# Fitting a minibinder to the loops of a phosphatase

The surface this binder covers is made mostly of loops, where exposed tryptophans and aliphatic side chains lie among charged residues. It belongs to a tyrosine specific protein phosphatases domain-containing protein from the Terrabacteria group.

Target sequence: MDAPTPESYWVDPGRLLAGKYPGAIDPAGMEAKLPLLLAGGVTLFVDLTQDYELGPYAHLVDGAARHVRMSIPDMGVTTPDQMRRTLDVIDRERDRGGLPYVHCWGGAGRTGTVVGCWLVRHGLDGAEALRRITALRAGSPELWLDSPQTDAQRAMVRAWREPA

Starting minibinder, 66 residues: MDLKKLLKSDIFLQIAYKAIKKLPSAGFTKEELEEIKEFVEEHGEYHFGSEKVAKEFEELLDEALK

Modelled complex:
């Protein structure tokens, strides 16, 4: 099953999609990519960007899909409780038959951290989750970019345990 | 400052683009501008999601390097 855009990849085919910010810095680029993700069946955009990074796109998908911001600092991590909430948002959408799309700007650092923790929640150990992300992104035009990007991000994945 | 690491971050290139568009060198050294230019030439289109913006930024960097 091919992903809806070259900058996206299936974490769980038909059930969880991840990748880059679904638009561009300019309005014309924004209009090019969002329809492809909607046509691919995305029902919820899980947006890991800070609200100051770029202009919003939520208004462009309103009526077709929902948008939720679960911000993580660029090149950073979040708290265990906030990561758990993010994974819960993802899994609740999947449970209701929807298709969540998890993204930051680049689709590697913050997105890789969330995907990694999700994989651990769903049965992989941390090291296997990190290897799985590399394999899932094998077709990416940005393979030169590690996913996750930082030691702290990788450590969060490796050590992921659900908080009490 | 490790510019190589900053260039891989999600927000640095966006901030640099906006700053250089407003004020040509934006406080970057010639060496830093050259490093930013090399990165944008190779990765800018995918980073910004726009060939137009990437080419505009390359032109701004060329002008700042004069």
């Amino acid at each position: 099953m091919d992903a809806p855009t070259p900058e996206s990849y299936w974490v769980d085919p038909g059930r969880l999609l991840a990748g880059k910010y679904p638009g561009a810095i300019d309005p014309a680029g924004m209009e090019a990519k969002l329809p492809l993700l909607l046509a691919g069946g995305v029902t919820l955009f899980v947006d890991l960007t800070q609200d100051y990074e770029l202009g919003p796109y939520a208004h462009l998908v309103d009526g077709a899909a929902r948008h939720v911001r679960m911000s993580i600092p660029d090149m950073g991590v979040t708290t265990p409780d906030q990561m758990r909430r993010t994974l819960d948002v993802i899994d609740r959408e999947r449970d209701r038959g929807g298709l969540p799309y998890v993204h930051c700007w680049g689709g590697a650092g913050r997105t890789g951290t969330v995907v990694g923790c999700w994989l651990v929640r769903h049965g992989l150990d941390g090291a296997e989750a990190l290897r799985r992300i590399t394999a899932l992104r094998a077709g990416s035009p940005e393979l030169w970019l590690d996913s996750p990007q930082t030691d702290a991000q990788r450590a969060m994945v490796r050590a992921w345990r659900e908080p009490a | 400052m490790d510019l190589k690491k900053l260039l891989k971050s999600d927000i640095f290139l966006q901030i640099a683009y906006k700053a250089i568009k407003k004020l040509p060198s934006a406080g970057f050294t010639k060496e830093e501008l050259e490093e930013i230019k090399e990165f944008v030439e190779e990765h800018g289109e995918y980073h910004f999601g726009s060939e137009k913006v990437a080419k505009e930024f390359e032109e701004l960097l060329d002008e700042a390097l004069k």

Every structure and binding effect described here is computed rather than measured. Each mutant is made from the parent, the best design so far, and compared with it. Mutations always belong to the binder.

## 1. Ser9Asp + Asp10Asn + Tyr46Leu

Problem: Binder Ser9 touches target Met75, Asp10 forms a salt bridge with target Arg110, and Tyr46 rests on target Pro141 and Glu142. What happens when all three change?

Solution: The mutant is a far poorer predicted binder, with no reliable placement on the target. Losing the salt bridge is a plausible cause, though the mutations cannot be separated.

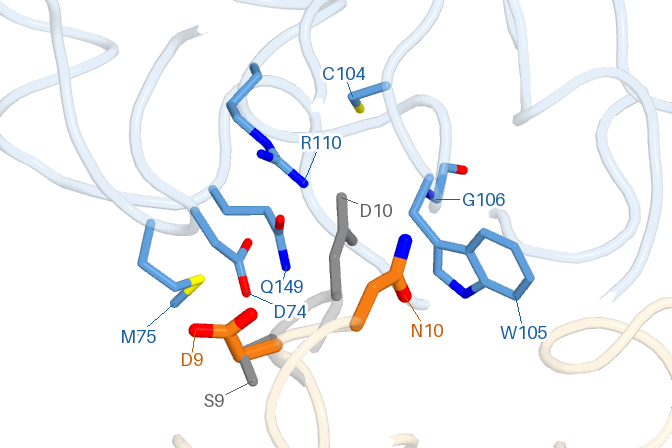
Asp10Asn and Ser9Asp are overlaid on the parent's pose near target Asp74, Met75 and Arg110, with old side chains gray, new ones orange and target residues blue. The close-ups each come from a single predicted structure, whose polar contacts are dashed; only those that persist from model to model count as bonds in the text.

## 2. Ser9Ala + Phe48Trp + Gly49Arg

Problem: Binder Ser9 meets target Met75, Phe48 lies against target Ile25, and Gly49 grazes target Ala24 and Lys33. Can the first shrink while the others grow?

Solution: The predicted effect is negative, and the binding geometry becomes uncertain. Larger side chains may crowd the end of helix 3.

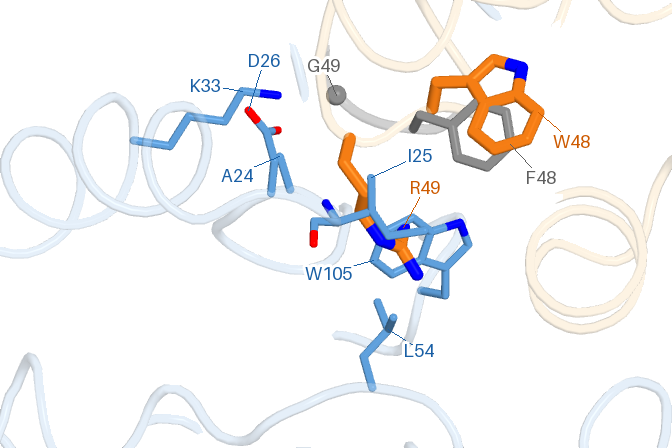
Gly49Arg and Phe48Trp are overlaid on the parent's pose beside target Ile25 and Lys33.

## 3. Asp10Glu

Problem: Binder Asp10, in helix 2, pairs with target Arg110 and hydrogen-bonds to the backbone of target Trp105 and Gly106. How does a longer acid fare?

Solution: It makes a much poorer predicted binder, without a dependable pose. The charge is unchanged, so this site probably demands aspartate's shorter reach.

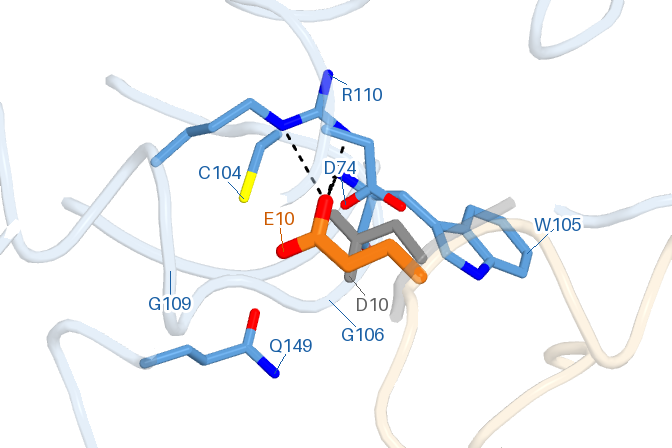
Asp10Glu sits among target Trp105, Gly106 and Arg110.

## 4. Lys18Gly + Tyr46Phe + His47Arg

Problem: Binder Lys18 brushes target Glu53 and Leu54. In helix 3, Tyr46 covers target Pro141 and Glu142, and His47 hydrogen-bonds to target Trp105. What does replacing them do?

Solution: This is a better predicted binder and becomes the parent. Phe46 adds packing against target Pro6, Glu7 and Lys20, while Arg47 lies along target Trp144 and Leu145, despite the nearby positive charge of Lys20. Gly18 makes no lasting contact. Elsewhere, binder Ser9 and Gln14 gain hydrogen bonds to target Asp74 and Glu53 respectively, and binder Leu13 reaches target Trp105. The broader contact may explain the gain, but no single mutation can claim it.

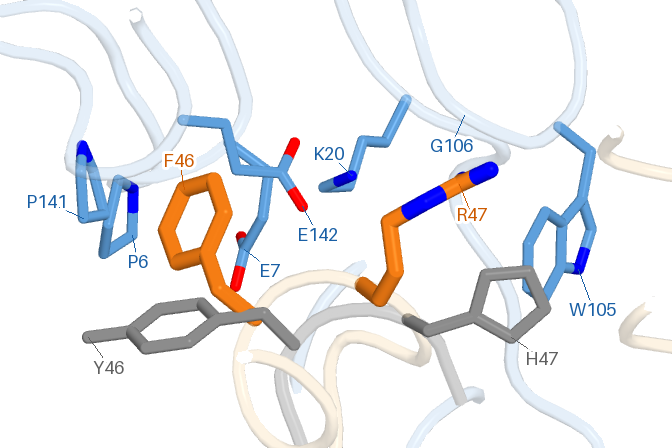
Tyr46Phe and His47Arg appear with target Pro6, Lys20, Trp105 and Glu142.

## 5. Gly49Ala

Problem: The backbone of binder Gly49, in the loop after helix 3, hydrogen-bonds to target Lys33. What does an added methyl group do?

Solution: The predicted effect is strongly negative, and no trustworthy pose emerges. The turn may need backbone angles or tight spacing that suit glycine.

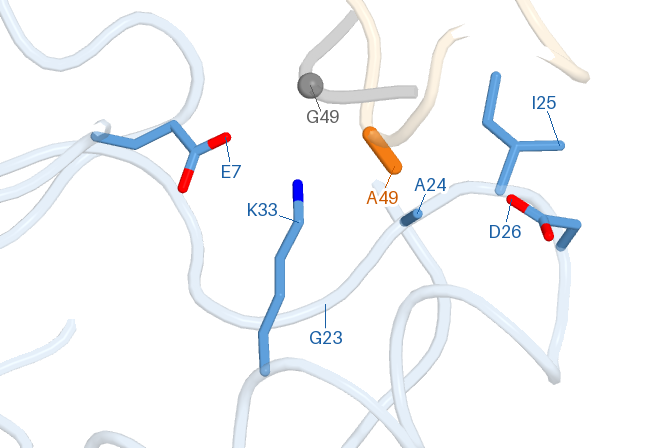
Gly49Ala is overlaid on the parent's pose near target Ala24 and Lys33.

## 6. Lys8Tyr + Tyr17Leu + Phe46Arg

Problem: Binder Lys8 leans on target Trp144 and Leu145, Tyr17 on target Ile25, and Phe46 on the target patch around Lys20 and Pro141. Can rings and charges be redistributed?

Solution: The result is a far poorer predicted binder whose contacts are unresolved. One possible cause is that Arg46 replaces a well-packed ring with positive charge beside target Lys20.

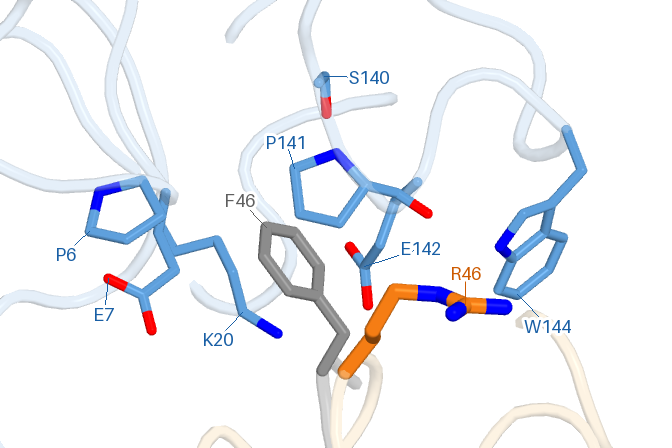
Phe46Arg faces target Glu7, Lys20 and Pro141.

## 7. Tyr17Phe

Problem: Binder Tyr17, in helix 2, touches target Ile25. Does its hydroxyl matter?

Solution: Predicted binding is essentially unchanged, and the parent stays. Phe17 still touches target Ile25, suggesting that the ring supplies this contact.

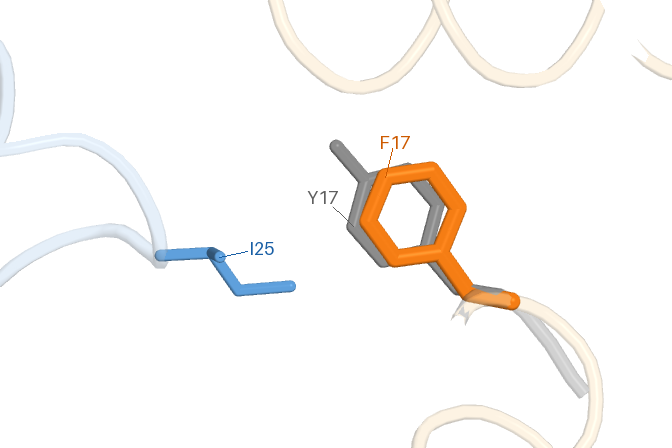
Tyr17Phe lies beside target Ile25.

## 8. Arg47Tyr

Problem: Binder Arg47 rests on target Trp144 and Leu145, with a backbone hydrogen bond to target Glu142. How does a ring compare?

Solution: The predicted effect is large and negative. Tyr47 settles on target Trp105 instead, much as histidine did. Some backbone hydrogen bonds form, but the contacts that binder Ser9, Leu13 and Gln14 gained in mutant 4 disappear. Position 47 seems to influence how the whole binder sits.

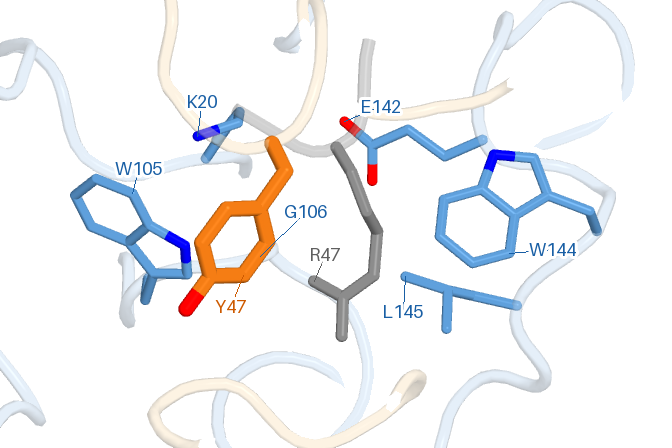
Arg47Tyr is shown with target Trp105, Trp144 and Leu145.

## 9. Ile11Val

Problem: Binder Ile11, early in helix 2, contacts target Glu53 and Asp74. What follows from trimming one carbon?

Solution: The predicted effect is positive, and Val11 is carried forward. It keeps those contacts and adds target Tyr52, perhaps because the smaller branched side chain nestles closer.

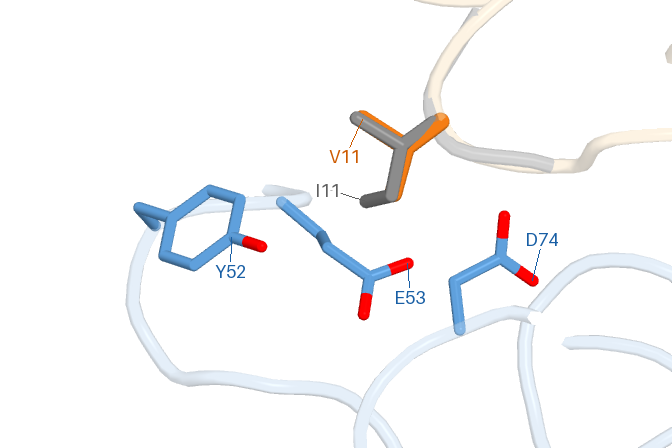
Ile11Val sits by target Tyr52, Glu53 and Asp74.

## 10. Phe46Tyr + Arg47Glu + Phe48Leu

Problem: Binder Phe46 covers the patch around target Pro141, Arg47 touches target Trp105, Trp144 and Leu145, and Phe48 spans target Ile25 and Trp105. What if this whole stretch changes?

Solution: A much poorer predicted binder results, with no settled pose. Glu47 may be repelled by target Glu142 or lose arginine's packing, though its role is not isolated.

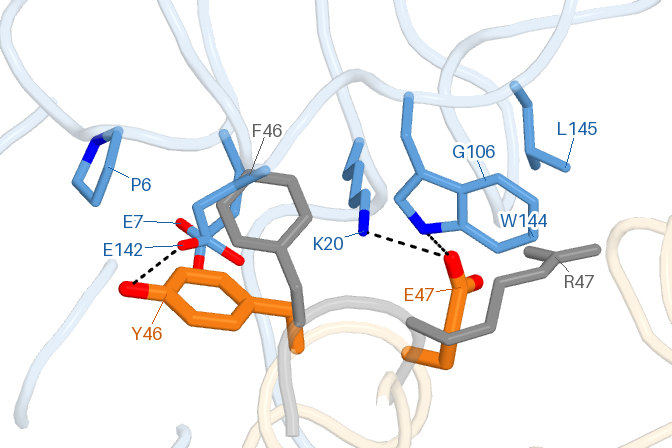
Phe46Tyr and Arg47Glu appear near target Lys20, Glu142 and Trp144.

## 11. Ser9Phe

Problem: Binder Ser9, in the loop before helix 2, hydrogen-bonds to target Asp74 and touches target Met75. Does a large hydrophobic residue suit this spot?

Solution: The predicted effect is sharply negative, leaving the placement uncertain. Phenylalanine has no hydroxyl for hydrogen bonding and is probably too bulky here.

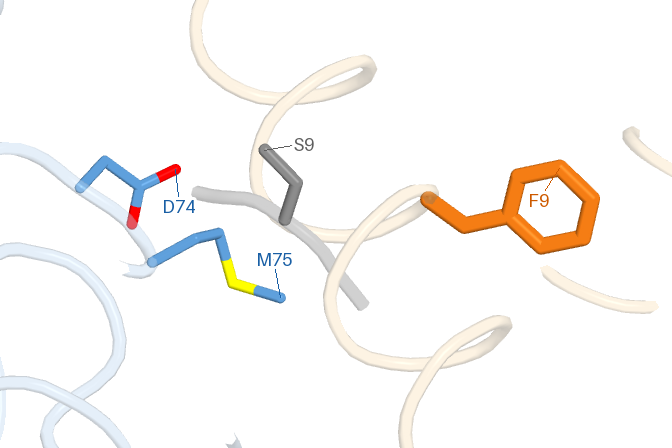
Ser9Phe is overlaid on the parent's pose beside target Asp74 and Met75.

## 12. Phe48Leu

Problem: Binder Phe48 bridges target Ile25 and Trp105. Can leucine do the same job?

Solution: This mutant is a far poorer predicted binder. Leu48 keeps only target Ile25. Binder Leu13 also loses target Trp105, Val11 loses target Tyr52, and Ser9 loses its hydrogen bond to target Asp74. In this parent, the ring apparently helps seat helix 2.

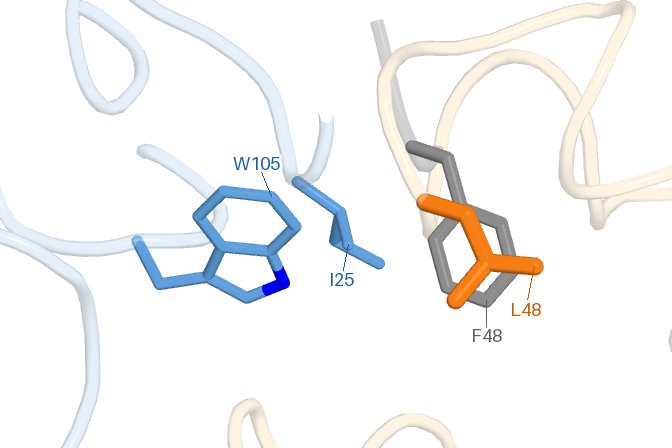
Phe48Leu is shown with target Ile25 and Trp105.

## 13. Leu13Phe + Tyr17His + Arg47His

Problem: Binder Leu13 touches target Trp105, Tyr17 meets target Ile25, and Arg47 reaches both target Trp105 and Trp144. How do new rings fare at these positions?

Solution: The predicted effect is strongly negative, with no clear binding arrangement. Crowding by Phe13 or the loss of arginine's reach could contribute.

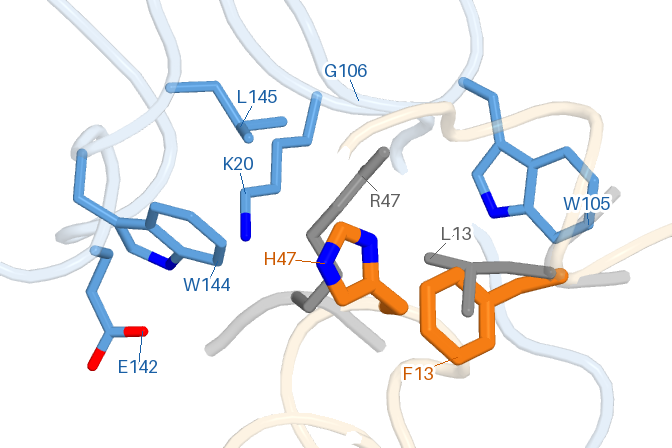
Arg47His and Leu13Phe appear with target Trp105, Trp144 and Leu145.

## 14. Leu3Ile + Phe46Tyr + Phe48Leu

Problem: Binder Leu3, in helix 1, has no stable target contact. Phe46 covers the patch around target Pro141, and Phe48 touches target Ile25 and Trp105. What does this combination do?

Solution: It gives a far better predicted binder, the new parent. Tyr46 lies on target Glu7, Pro141 and Glu142, and its backbone hydrogen-bonds to target Lys20. Leu48 touches target Ile25 and forms a backbone hydrogen bond with it, while Ile3 stays off the interface. Binder Leu13 gains target Ile25, and binder Tyr17 hydrogen-bonds to target Asp26.

Phe48Leu was harmful alone, so Ile3, Tyr46 or both must change its context, possibly by reseating the binder against the target's Ile25 loop. The contacts do not reveal which.

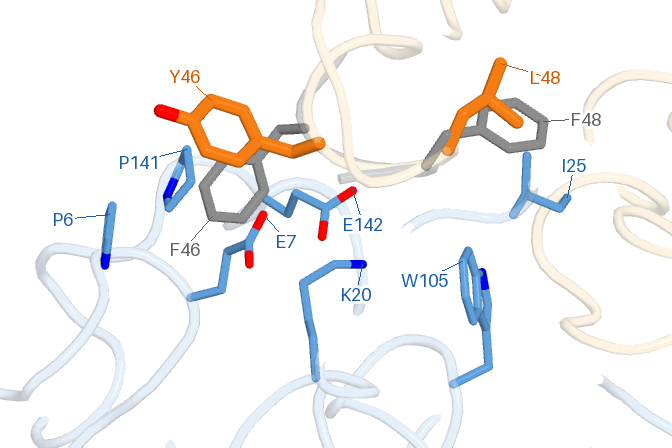
Phe46Tyr and Phe48Leu sit among target Lys20, Ile25, Trp105 and Pro141.

## 15. Val11Glu + Gln14Glu + Gly18Lys

Problem: Binder Val11 contacts target Tyr52, Glu53 and Asp74, Gln14 hydrogen-bonds to target Glu53, and Gly18 has no regular partner. What does adding charges along helix 2 do?

Solution: The mutant is a much poorer predicted binder and cannot be placed reliably. The two new acids probably repel this acidic part of the target.

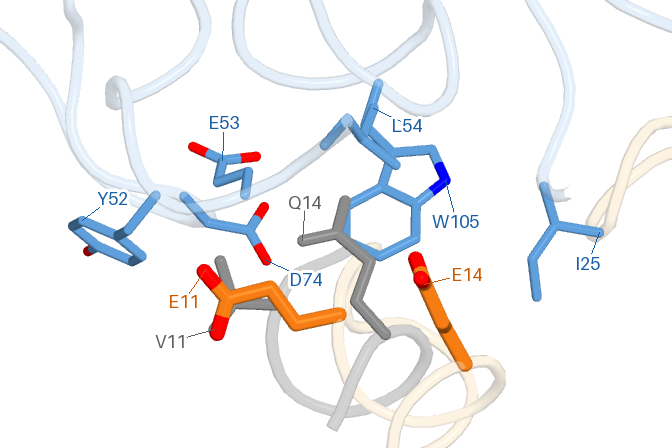
Val11Glu and Gln14Glu face target Tyr52, Glu53 and Asp74.

## 16. Asp10Asn + Leu13Val + Tyr46Phe

Problem: Binder Asp10 pairs with target Arg110, Leu13 spans target Ile25 and Trp105, and Tyr46 covers target Pro141. Can close chemical relatives stand in?

Solution: The predicted effect is heavily negative, and the contacts are undetermined. As in mutant 1, neutralizing Asp10 is a likely but unproven cause.

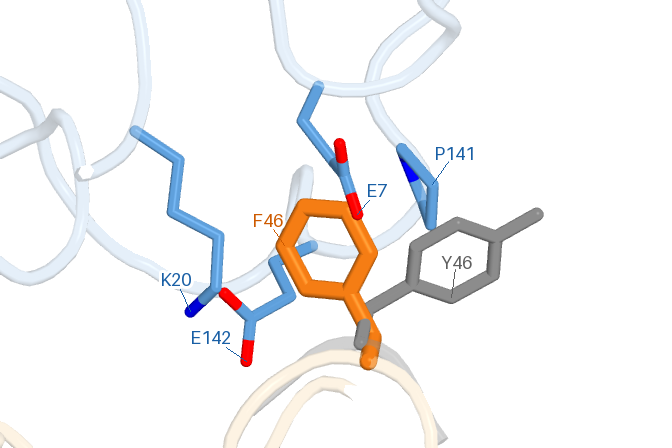
Tyr46Phe lies near target Glu7, Lys20, Pro141 and Glu142.

## 17. Lys8Ser + Val11Ile + Tyr46Asp

Problem: Binder Lys8 rests on target Trp144 and Leu145, Val11 reaches target Tyr52, and Tyr46 touches target Glu7, Pro141 and Glu142. How does replacing this trio play out?

Solution: It yields a far poorer predicted binder with no convincing pose. Asp46 would put negative charge between two target glutamates, and the other mutations may give up useful packing.

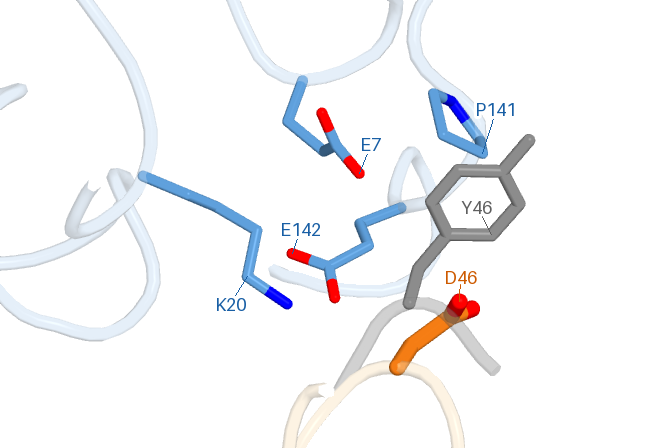
Tyr46Asp is shown with target Glu7, Pro141 and Glu142.

## 18. Gln14Asn

Problem: Binder Gln14 lies against target Ile25 and Leu54 and hydrogen-bonds to target Glu53. Does the length of this amide matter?

Solution: The predicted effect is strongly negative, with no secure placement. Asparagine may be too short to preserve both the packing and the hydrogen bond.

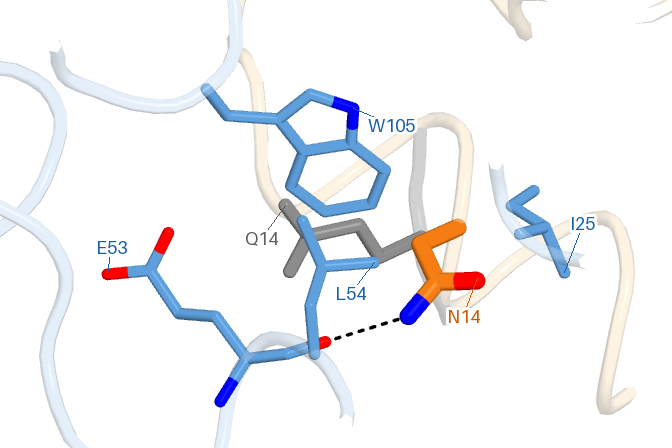
Gln14Asn sits near target Ile25, Glu53 and Leu54.

## What this target wants from a binder

The best design is mutant 14, a far better predicted binder than the start. It carries Leu3Ile + Ile11Val + Lys18Gly + His47Arg + Phe48Leu, with position 46 back to tyrosine.

Final sequence: MDIKKLLKSDVFLQIAYGAIKKLPSAGFTKEELEEIKEFVEEHGEYRLGSEKVAKEFEELLDEALK

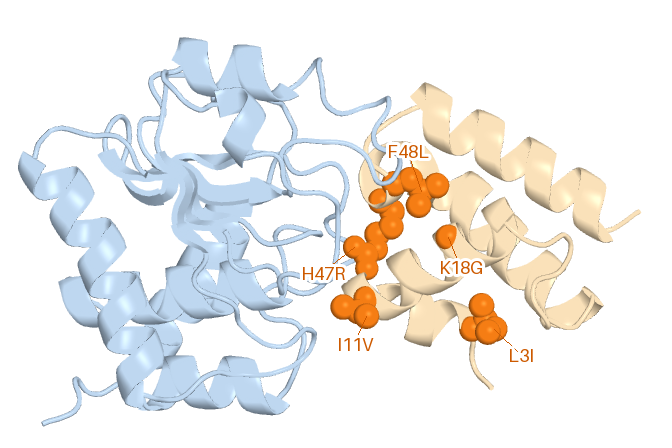
The final complex shows the target in pale blue and the binder in pale orange, with side chains that differ from the start as orange spheres.

Around helix 2, the predictions favor precise sizes: a small Ser9 bonding to target Asp74, Asp10 paired with target Arg110, a compact Val11 by target Tyr52, and Gln14 reaching target Glu53. Binder Leu13 and a ring at position 17 cover target Ile25, while binder Lys8, Phe39 and His43 surround target Trp144.

At the end of helix 3, they favor an aromatic residue at 46, arginine at 47, a hydrophobic residue at 48 and glycine at 49. Leucine at 48 is favored only in the design that also has Ile3, Tyr46 and Arg47, so these positions are best judged together.

The predictions argue against bulk in the binder's loops at 9 and 49, changing side-chain length at 10 or 14, and placing new acids opposite the target's acidic patches.